# Mutating a nanobody against mouse CD2

The target is the Ig-like V-type domain of mouse T-cell surface antigen CD2: RDNETIWGVLGHGITLNIPNFQMTDDIDEVRWVRRGTLVAEFKRKKPPFLISETYEVLANGSLKIKKPMMRNDSGTYNVMVYGTNGMTRLEKDLDVRIL

The starting nanobody, numbered sequentially along its chain, is: DVQLVESGGGSVQAGGSLRLSCAASGKTSNLLIMGWFRQAPGKEREGVAAGLIRSDAKYYADSVKGRFTVSLDNAENTVYLQMNSLKPEDTALYYCAAFIDSDVVTVTAATVDYWGQGTQVTVSS

Computed backbone of the complex, before any changes:
Amino acid sequence: RDNETIWGVLGHGITLNIPNFQMTDDIDEVRWVRRGTLVAEFKRKKPPFLISETYEVLANGSLKIKKPMMRNDSGTYNVMVYGTNGMTRLEKDLDVRIL
Amino acid sequence: DVQLVESGGGSVQAGGSLRLSCAASGKTSNLLIMGWFRQAPGKEREGVAAGLIRSDAKYYADSVKGRFTVSLDNAENTVYLQMNSLKPEDTALYYCAAFIDSDVVTVTAATVDYWGQGTQVTVSS
Repeated sequence: RDNETIWGVLGHGITLNIPNFQMTDDIDEVRWVRRGTLVAEFKRKKPPFLISETYEVLANGSLKIKKPMMRNDSGTYNVMVYGTNGMTRLEKDLDVRIL
Repeated sequence: DVQLVESGGGSVQAGGSLRLSCAASGKTSNLLIMGWFRQAPGKEREGVAAGLIRSDAKYYADSVKGRFTVSLDNAENTVYLQMNSLKPEDTALYYCAAFIDSDVVTVTAATVDYWGQGTQVTVSS
């Protein structure tokens, strides 16, 4: 039940790192979800296709949020990581708080 | 660039208090956040407390909230950590940390721009 807390700063972007995770060649997909909506994904079989200019999945799987964060951007962000064998490797909720 | 110098560590019995100081020198005008991380033996470095230099906003780890107070003296470019009601589990090497003002700022050990050398805090039962 331990959600990792990540602190950002009001008016600044933030990067959400995936806890206890190393990007490797056997990772097929990383999905980032906010309030039930897919906001960013990395998919090995598909070339980069930005869902939004606001969100970017970095080479290590982390989510970069490029817009200035506001108070209502705090809360839960979900990340799901899938291997090339189709199995879930990791699923985490990150609790984002804003200074 | 920026140098951070900690002081105030030491040994104290449980229930006691210590006050840590960290003075920043060099090109400090670009700093946004100063604060404190700690590392106990065998554990990862964890955030303790931090503050924005130009506002009253403060961060505290849940484990120290109500016992520790972070404060900043902008005239002296110094951050303090007042540690009250100390417990043996507070024993750690305490590091001063600073973050540069940039478009993207994440307050984690991995994204600290400048570290101090660390000062040992030991709390005996």

All structures and binding effects here are computed, and only experiments could confirm them.

## Trial 1: Lys58 to Tyr, Ser102 to Leu, Thr106 to Arg

In the binder, CDR2 Lys58 grazes target Leu99 and CDR3 Ser102 grazes target His12. Thr106, also in CDR3, rests on target Ile14 and hydrogen-bonds to the target's Thr15 backbone.

This variant is predicted to show much weaker binding than the starting design. No reliable complex emerges, so the cause stays open.

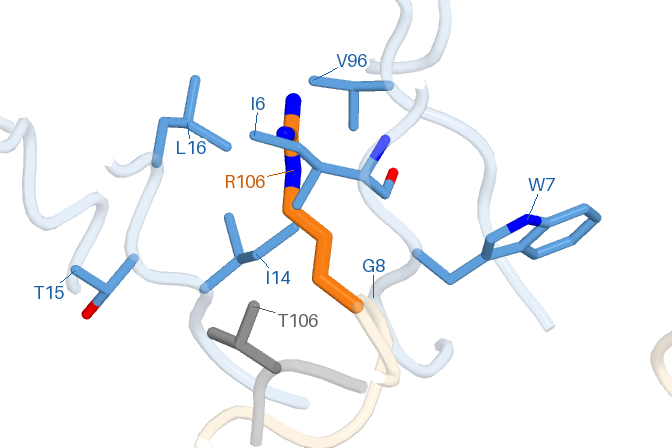
Thr106 to Arg, overlaid on the earlier pose, with the old side chain gray, the new one orange, and target residues including Ile14 and Thr15 blue. In every panel, a dashed line is a polar contact in that particular model; the text counts only contacts that most of the models share.

## Trial 2: Leu32 to Thr, Lys58 to Tyr, Val104 to Thr

CDR1 Leu32 lies against target Val9 and His12, Lys58 skims target Leu99, and CDR3 Val104 covers target Gly13 and Ile14.

With these mutations on the binder, predicted affinity falls sharply relative to the start. The binding position is uncertain, though losing leucine's hydrophobic surface may contribute.

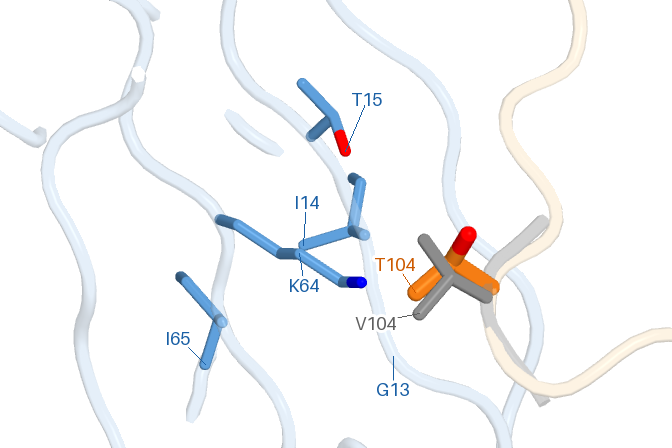
Val104 to Thr beside target Gly13, Ile14 and Lys64.

## Trial 3: Lys58 to Met, Val104 to Leu

Methionine removes a charge at the edge of target Leu99, while leucine enlarges the side chain over target Gly13 and Ile14.

The thing to know about this pair is that it weakens the modelled interaction. Met58 remains peripheral, and Leu104 keeps valine's contacts while reaching target Lys64. Binder Lys65 also comes near target Arg97. That repulsion, or a nonpolar group beside a charged lysine, may explain the loss.

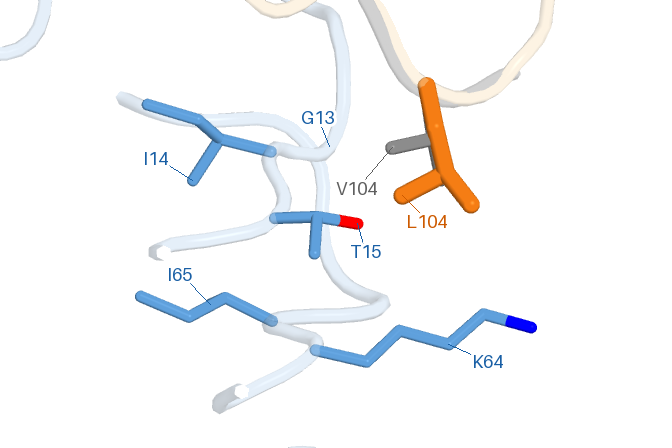
Val104 to Leu with target Gly13, Ile14 and Lys64.

## Trial 4: Tyr59 to Phe, Val104 to Glu, Val107 to Met

CDR2 Tyr59 and CDR3 Val107 both lean on target Trp7, with Val107 also hydrogen-bonding to it backbone to backbone. Val104 touches target Gly13 and Ile14.

These mutations are predicted to render the binder less potent at binding CD2. The old contacts persist, Phe59 and Met107 reach target Leu99, and Glu104 hydrogen-bonds to the side chain and backbone of target Thr15. These gains do not explain the decline.

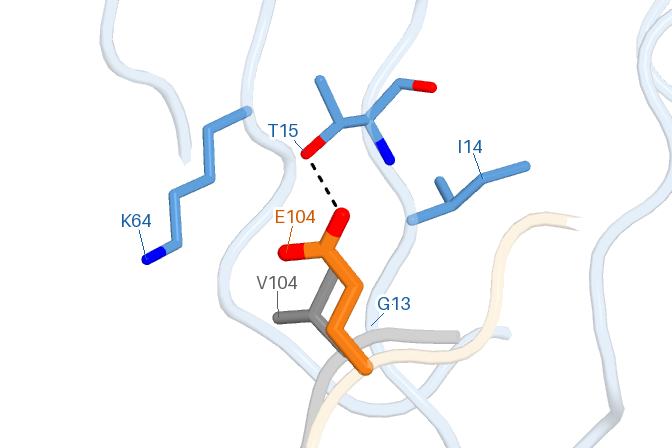
Val104 to Glu near target Ile14, Thr15 and Lys64.

## Trial 5: Ile33 to Met, Thr106 to His

CDR1 Ile33 brushes target Val9 and Leu99, while Thr106 engages target Ile14 and the Thr15 backbone.

The pair weakens predicted binding. Met33 settles against target Val9, but binder Leu32 loses its contact there. His106 still touches target Ile14 but lacks threonine's hydrogen bond. Either loss could matter.

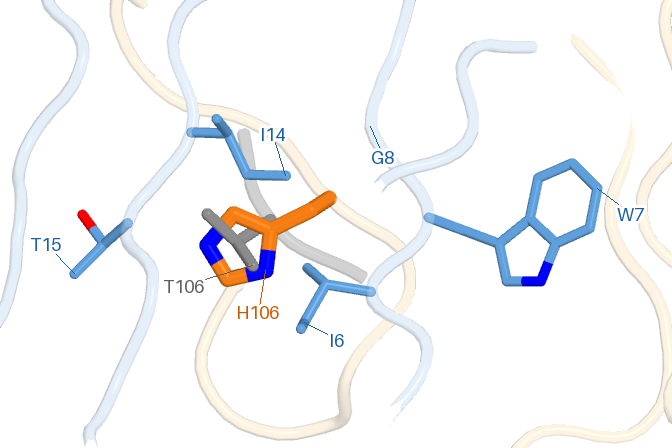
Thr106 to His beside target Ile6, Ile14 and Thr15.

## Trial 6: Ile33 to Phe, Asp103 to Ser, Val107 to Ile

Ile33 sits at the fringe of target Val9 and Leu99. CDR3 Asp103 pairs its backbone with target Gly13, and Val107 both pairs with and rests on target Trp7.

This variant is expected to bind far more weakly than the start. It has no dependable pose, and the effects of the mutations cannot be separated.

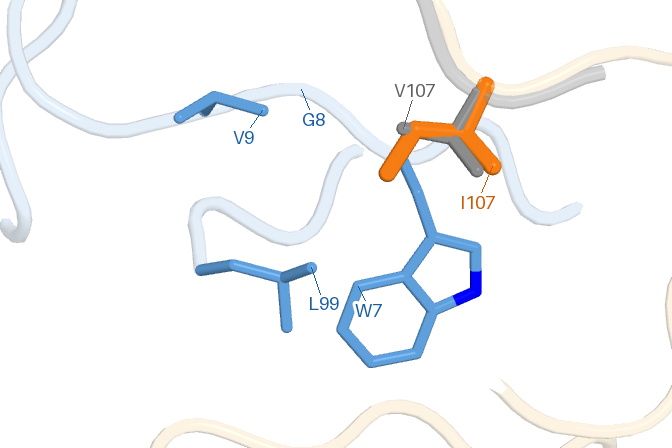
Val107 to Ile among target Trp7, Val9 and Leu99.

## Trial 7: Leu52 to Trp, Ala110 to Val

CDR2 Leu52 contacts target Val9, whereas CDR3 Ala110 has no consistent partner on CD2.

With both mutations on the binder, computed affinity drops steeply. No convincing complex forms, perhaps because tryptophan is too bulky for the space leucine fills.

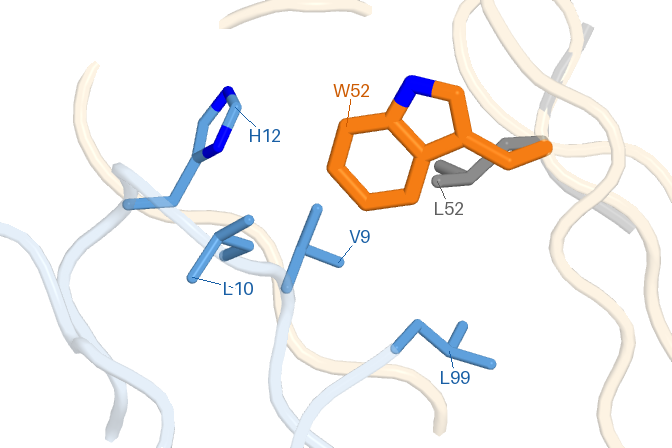
Leu52 to Trp, overlaid on the earlier pose, near target Val9, His12 and Leu99.

## Trial 8: Leu52 to Gly, Thr106 to Asp

Glycine removes the side chain touching target Val9. Aspartate puts a charge where threonine meets target Ile14 and Thr15.

The main point about this pair is that it greatly weakens the predicted interaction. The pose is unresolved, but lost nonpolar packing at either site is a plausible cost.

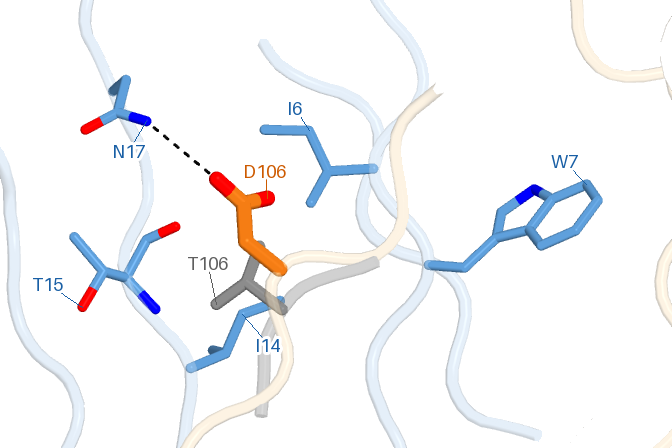
Thr106 to Asp with target Ile14, Thr15 and Asn17.

## Trial 9: Val105 to Thr, Thr106 to Arg

CDR3 Val105 nestles against target Val9 and His12 and pairs its backbone with target Gly13. Its neighbour Thr106 holds target Ile14 and Thr15.

The mutations are expected to render the binder far less potent at binding CD2, and no trustworthy pose emerges. Arg106, shared with trial 1, is a suspect, as is the new hydroxyl beside target Val9.

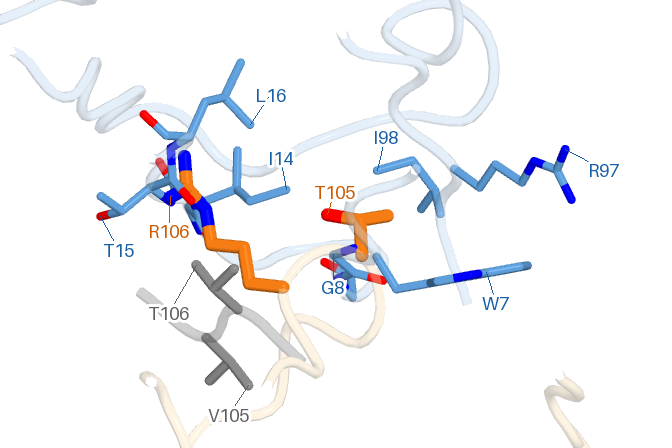
Val105 to Thr and Thr106 to Arg, overlaid on the earlier pose, with target Val9, Gly13 and Ile14.

## Trial 10: Tyr59 to Ile, Ser102 to Leu, Val104 to Asp

Tyr59 rests on target Trp7, Ser102 grazes target His12, and Val104 covers target Gly13 and Ile14.

The combination strengthens predicted binding and is carried forward as the best design so far. Ile59 spans target Trp7, Arg97 and Leu99, while Leu102 stays peripheral. Asp104 keeps valine's packing, hydrogen-bonds to target Thr15 and forms a salt bridge with target Lys64, which Glu104 lacks in trial 4.

Binder Asp62 also gains a salt bridge to target Arg97. Together these gains seem to outweigh binder Lys65 approaching that arginine and binder Leu32 and Leu52 leaving target Val9.

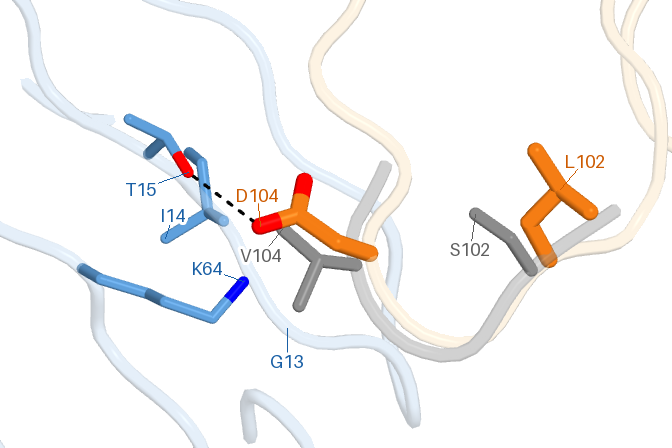
Val104 to Asp and Ser102 to Leu with target Gly13, Ile14, Thr15 and Lys64.

## Trial 11: Ile33 to Val, Val107 to Ile

In the updated binder, Ile33 lies against target Leu99. Val107 retains its packing and backbone hydrogen bond with target Trp7.

This variant is predicted to show stronger binding than the best design so far, and both mutations are kept. Val33 still meets target Leu99, Ile107 adds target Val9 to the existing contacts, and binder Leu32 returns to that valine. Fuller hydrophobic coverage is the likely benefit. The loss in trial 6 may therefore reflect Ile107's companion mutations or the earlier background.

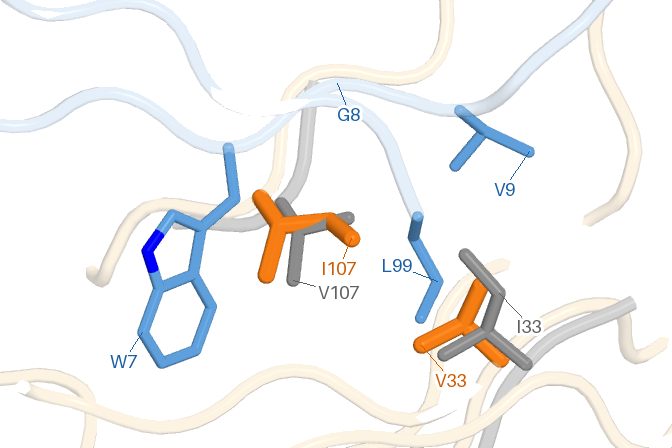
Val107 to Ile and Ile33 to Val around target Trp7, Val9 and Leu99.

## Trial 12: Asp104 to Asn, Val105 to Met, Thr106 to Phe

Asp104 bridges to target Lys64 and now hydrogen-bonds to both the side chain and backbone of target Thr15. Val105 touches target Val9 and His12, and Thr106 engages target Ile14 and Thr15.

With this set on the binder, predicted affinity falls far below the best design so far. The salt bridge and both bonds to the target's Thr15 backbone vanish. Met105 keeps valine's contacts, but binder Leu32 leaves target Val9. A new backbone hydrogen bond from Leu102 to target His12 and contact between Ile107 and target Leu99 apparently cannot compensate.

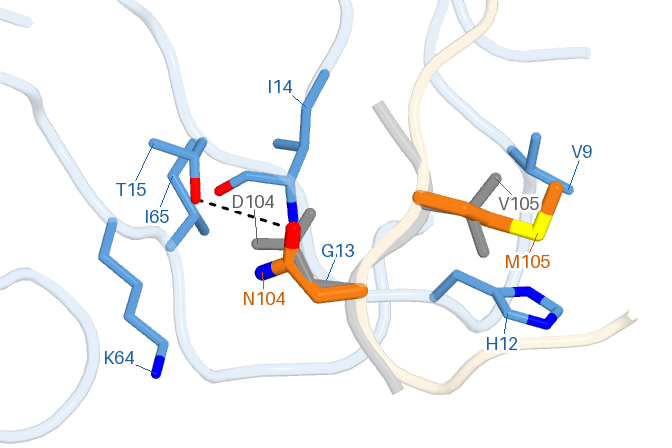
Val105 to Met and Asp104 to Asn with target Val9, His12, Thr15 and Lys64.

## Trial 13: Leu52 to Ser, Asp101 to Asn, Thr106 to Ser

Leu52 now rests on target Leu99, CDR3 Asp101 hydrogen-bonds to target His12, and Thr106 meets target Ile14 and Thr15.

The thing to know about these mutations is that they weaken the computed interaction. Ser52 keeps its contact, but Asn101 loses the hydrogen bond. Ser106 preserves its bond yet, lacking threonine's methyl, no longer covers target Ile14. These losses probably outweigh the same Leu102 and Ile107 gains seen in trial 12.

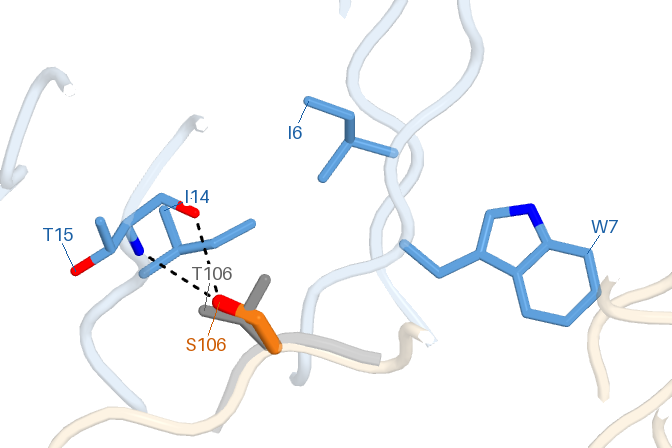
Thr106 to Ser beside target Ile14 and Thr15.

## Trial 14: Ile59 to Leu, Thr106 to Ala

Ile59 spans target Trp7, Arg97 and Leu99. Thr106 touches target Ile14 and bonds to the target's Thr15 backbone.

The pair is predicted to render the binder less potent at binding CD2. Leu59 keeps the same partners and Ala106 still touches target Ile14, but neither Ala106 nor binder Asp104 hydrogen-bonds to target Thr15. That lost network is the likelier cause.

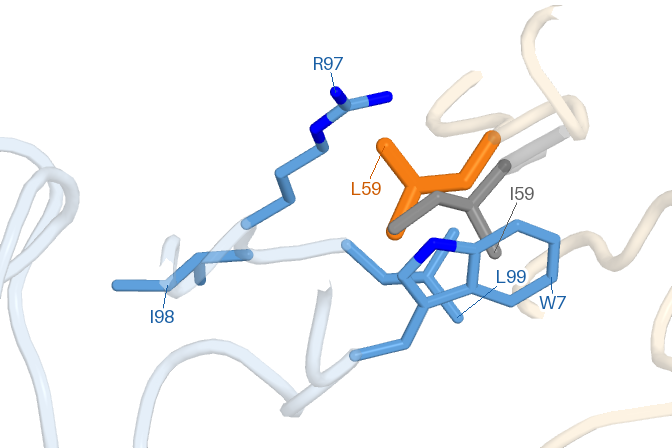
Ile59 to Leu with target Trp7, Arg97 and Leu99.

## Trial 15: Leu102 to Trp, Ile107 to Phe

Leu102 skims target His12, while Ile107 lies across target Trp7 and Val9.

These mutations greatly weaken modelled binding. Trp102 stays peripheral, and Phe107 holds target Trp7 but loses Val9. Binder Ala50 also leaves that tryptophan, and Asp104 loses its bond to the target's Thr15 backbone. A rigid ring at 107 may disturb how the binder sits.

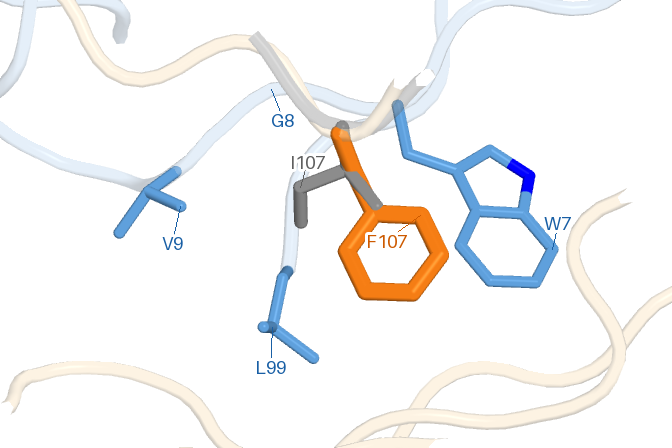
Ile107 to Phe beside target Trp7 and Val9.

## Trial 16: Leu32 to Ala, Leu52 to Phe, Ile107 to Tyr

Leu32 touches target Val9 and His12, Leu52 meets target Leu99, and Ile107 covers target Trp7 and Val9.

This variant is expected to bind far more weakly than the best design so far. It cannot be placed reliably. Another ring at 107 may fit poorly, although either leucine replacement could also be responsible.

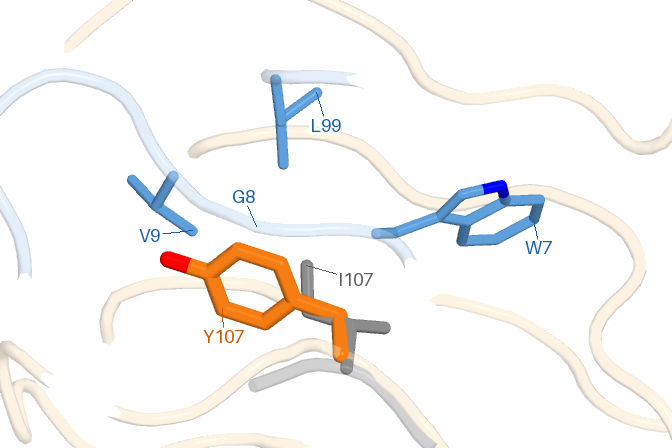
Ile107 to Tyr, overlaid on the earlier pose, with target Trp7, Val9 and Leu99.

## Trial 17: Lys58 to Arg, Asp104 to Ser, Ile107 to His

Lys58 brushes target Leu99, Asp104 bonds to target Thr15 and Lys64, and Ile107 rests on target Trp7 and Val9.

With these mutations on the binder, expected affinity decreases sharply, and the pose is undetermined. Serine cannot supply the salt bridge, and histidine probably suits the hydrophobic patch poorly.

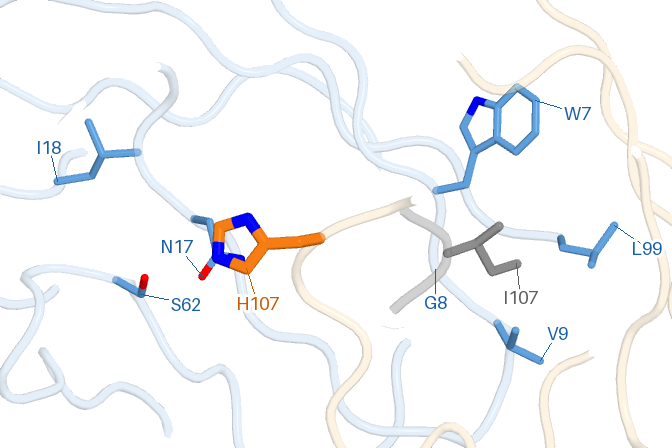
Ile107 to His near target Trp7, Gly8 and Val9.

## Trial 18: Val33 to Ile, Gly51 to Ile, Thr106 to Arg

Val33 contacts target Leu99, which CDR2 Gly51 only grazes. Thr106 engages target Ile14 and Thr15.

The main point about this set is that it greatly weakens the predicted interaction. Arg106 keeps threonine's contacts and adds target Ile6, but Ile33 merely brushes target Val9 and Ile51 finds no stable partner. Binder Ala50 leaves target Trp7, and binder Ile59 and Asp62 both lose target Arg97. Added bulk may displace the CDR2 side of the interface.

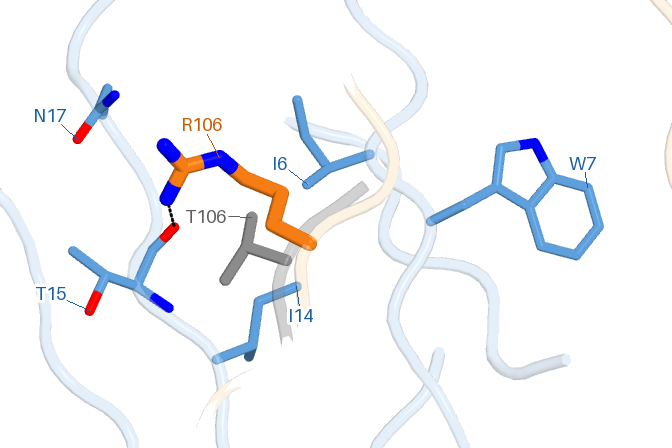
Thr106 to Arg with target Ile6, Ile14 and Thr15.

## The final design

The best design overall comes from trial 11 and is predicted to bind far better than the start. It carries Ile33 to Val, Tyr59 to Ile, Ser102 to Leu, Val104 to Asp and Val107 to Ile.

Its sequence is: DVQLVESGGGSVQAGGSLRLSCAASGKTSNLLVMGWFRQAPGKEREGVAAGLIRSDAKIYADSVKGRFTVSLDNAENTVYLQMNSLKPEDTALYYCAAFIDLDDVTITAATVDYWGQGTQVTVSS

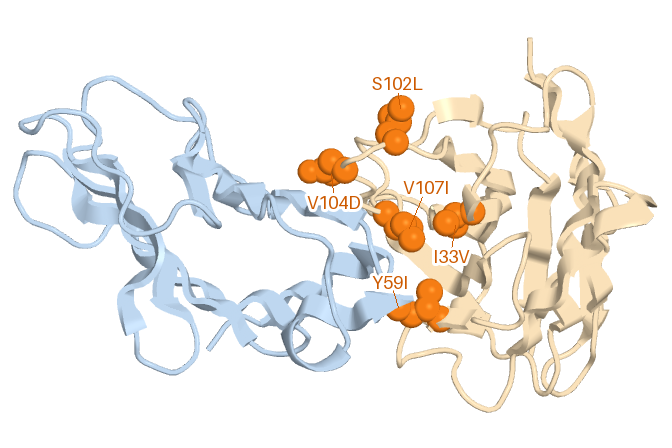
The final complex, with the target pale blue, the binder pale orange and the mutated side chains as orange spheres.

## What CD2 wants from a binder

Every trial combines mutations, so preferences at single positions are inferences. The predictions favor a CDR3 that pairs with the target's strands, through backbone hydrogen bonds from binder positions 103 and 105 to target Gly13 and from 107 to target Trp7.

They also favor well-placed polar side chains. Asp104 reaches target Thr15 and Lys64, Asp101 bonds to target His12, and framework Asp62 pairs with target Arg97. Thr106 compactly combines packing on target Ile14 with a hydrogen bond to the target's Thr15 backbone, and every variant replacing it is predicted to bind more weakly.

Over the hydrophobic patch of target Trp7, Val9 and Leu99, the predictions favor aliphatic binder residues of modest size: Leu32, Val33, Ala50, Leu52, Ala57, Ile59, Val105 and Ile107. Binder side chains 58 and 102 make little direct contact. The changes to avoid, on these predictions, are rings at 33, 52 or 107, bulk at 51, smaller replacements for Leu32 or Leu52, and loss of the polar contacts made by Asp101, Asp104 and Thr106.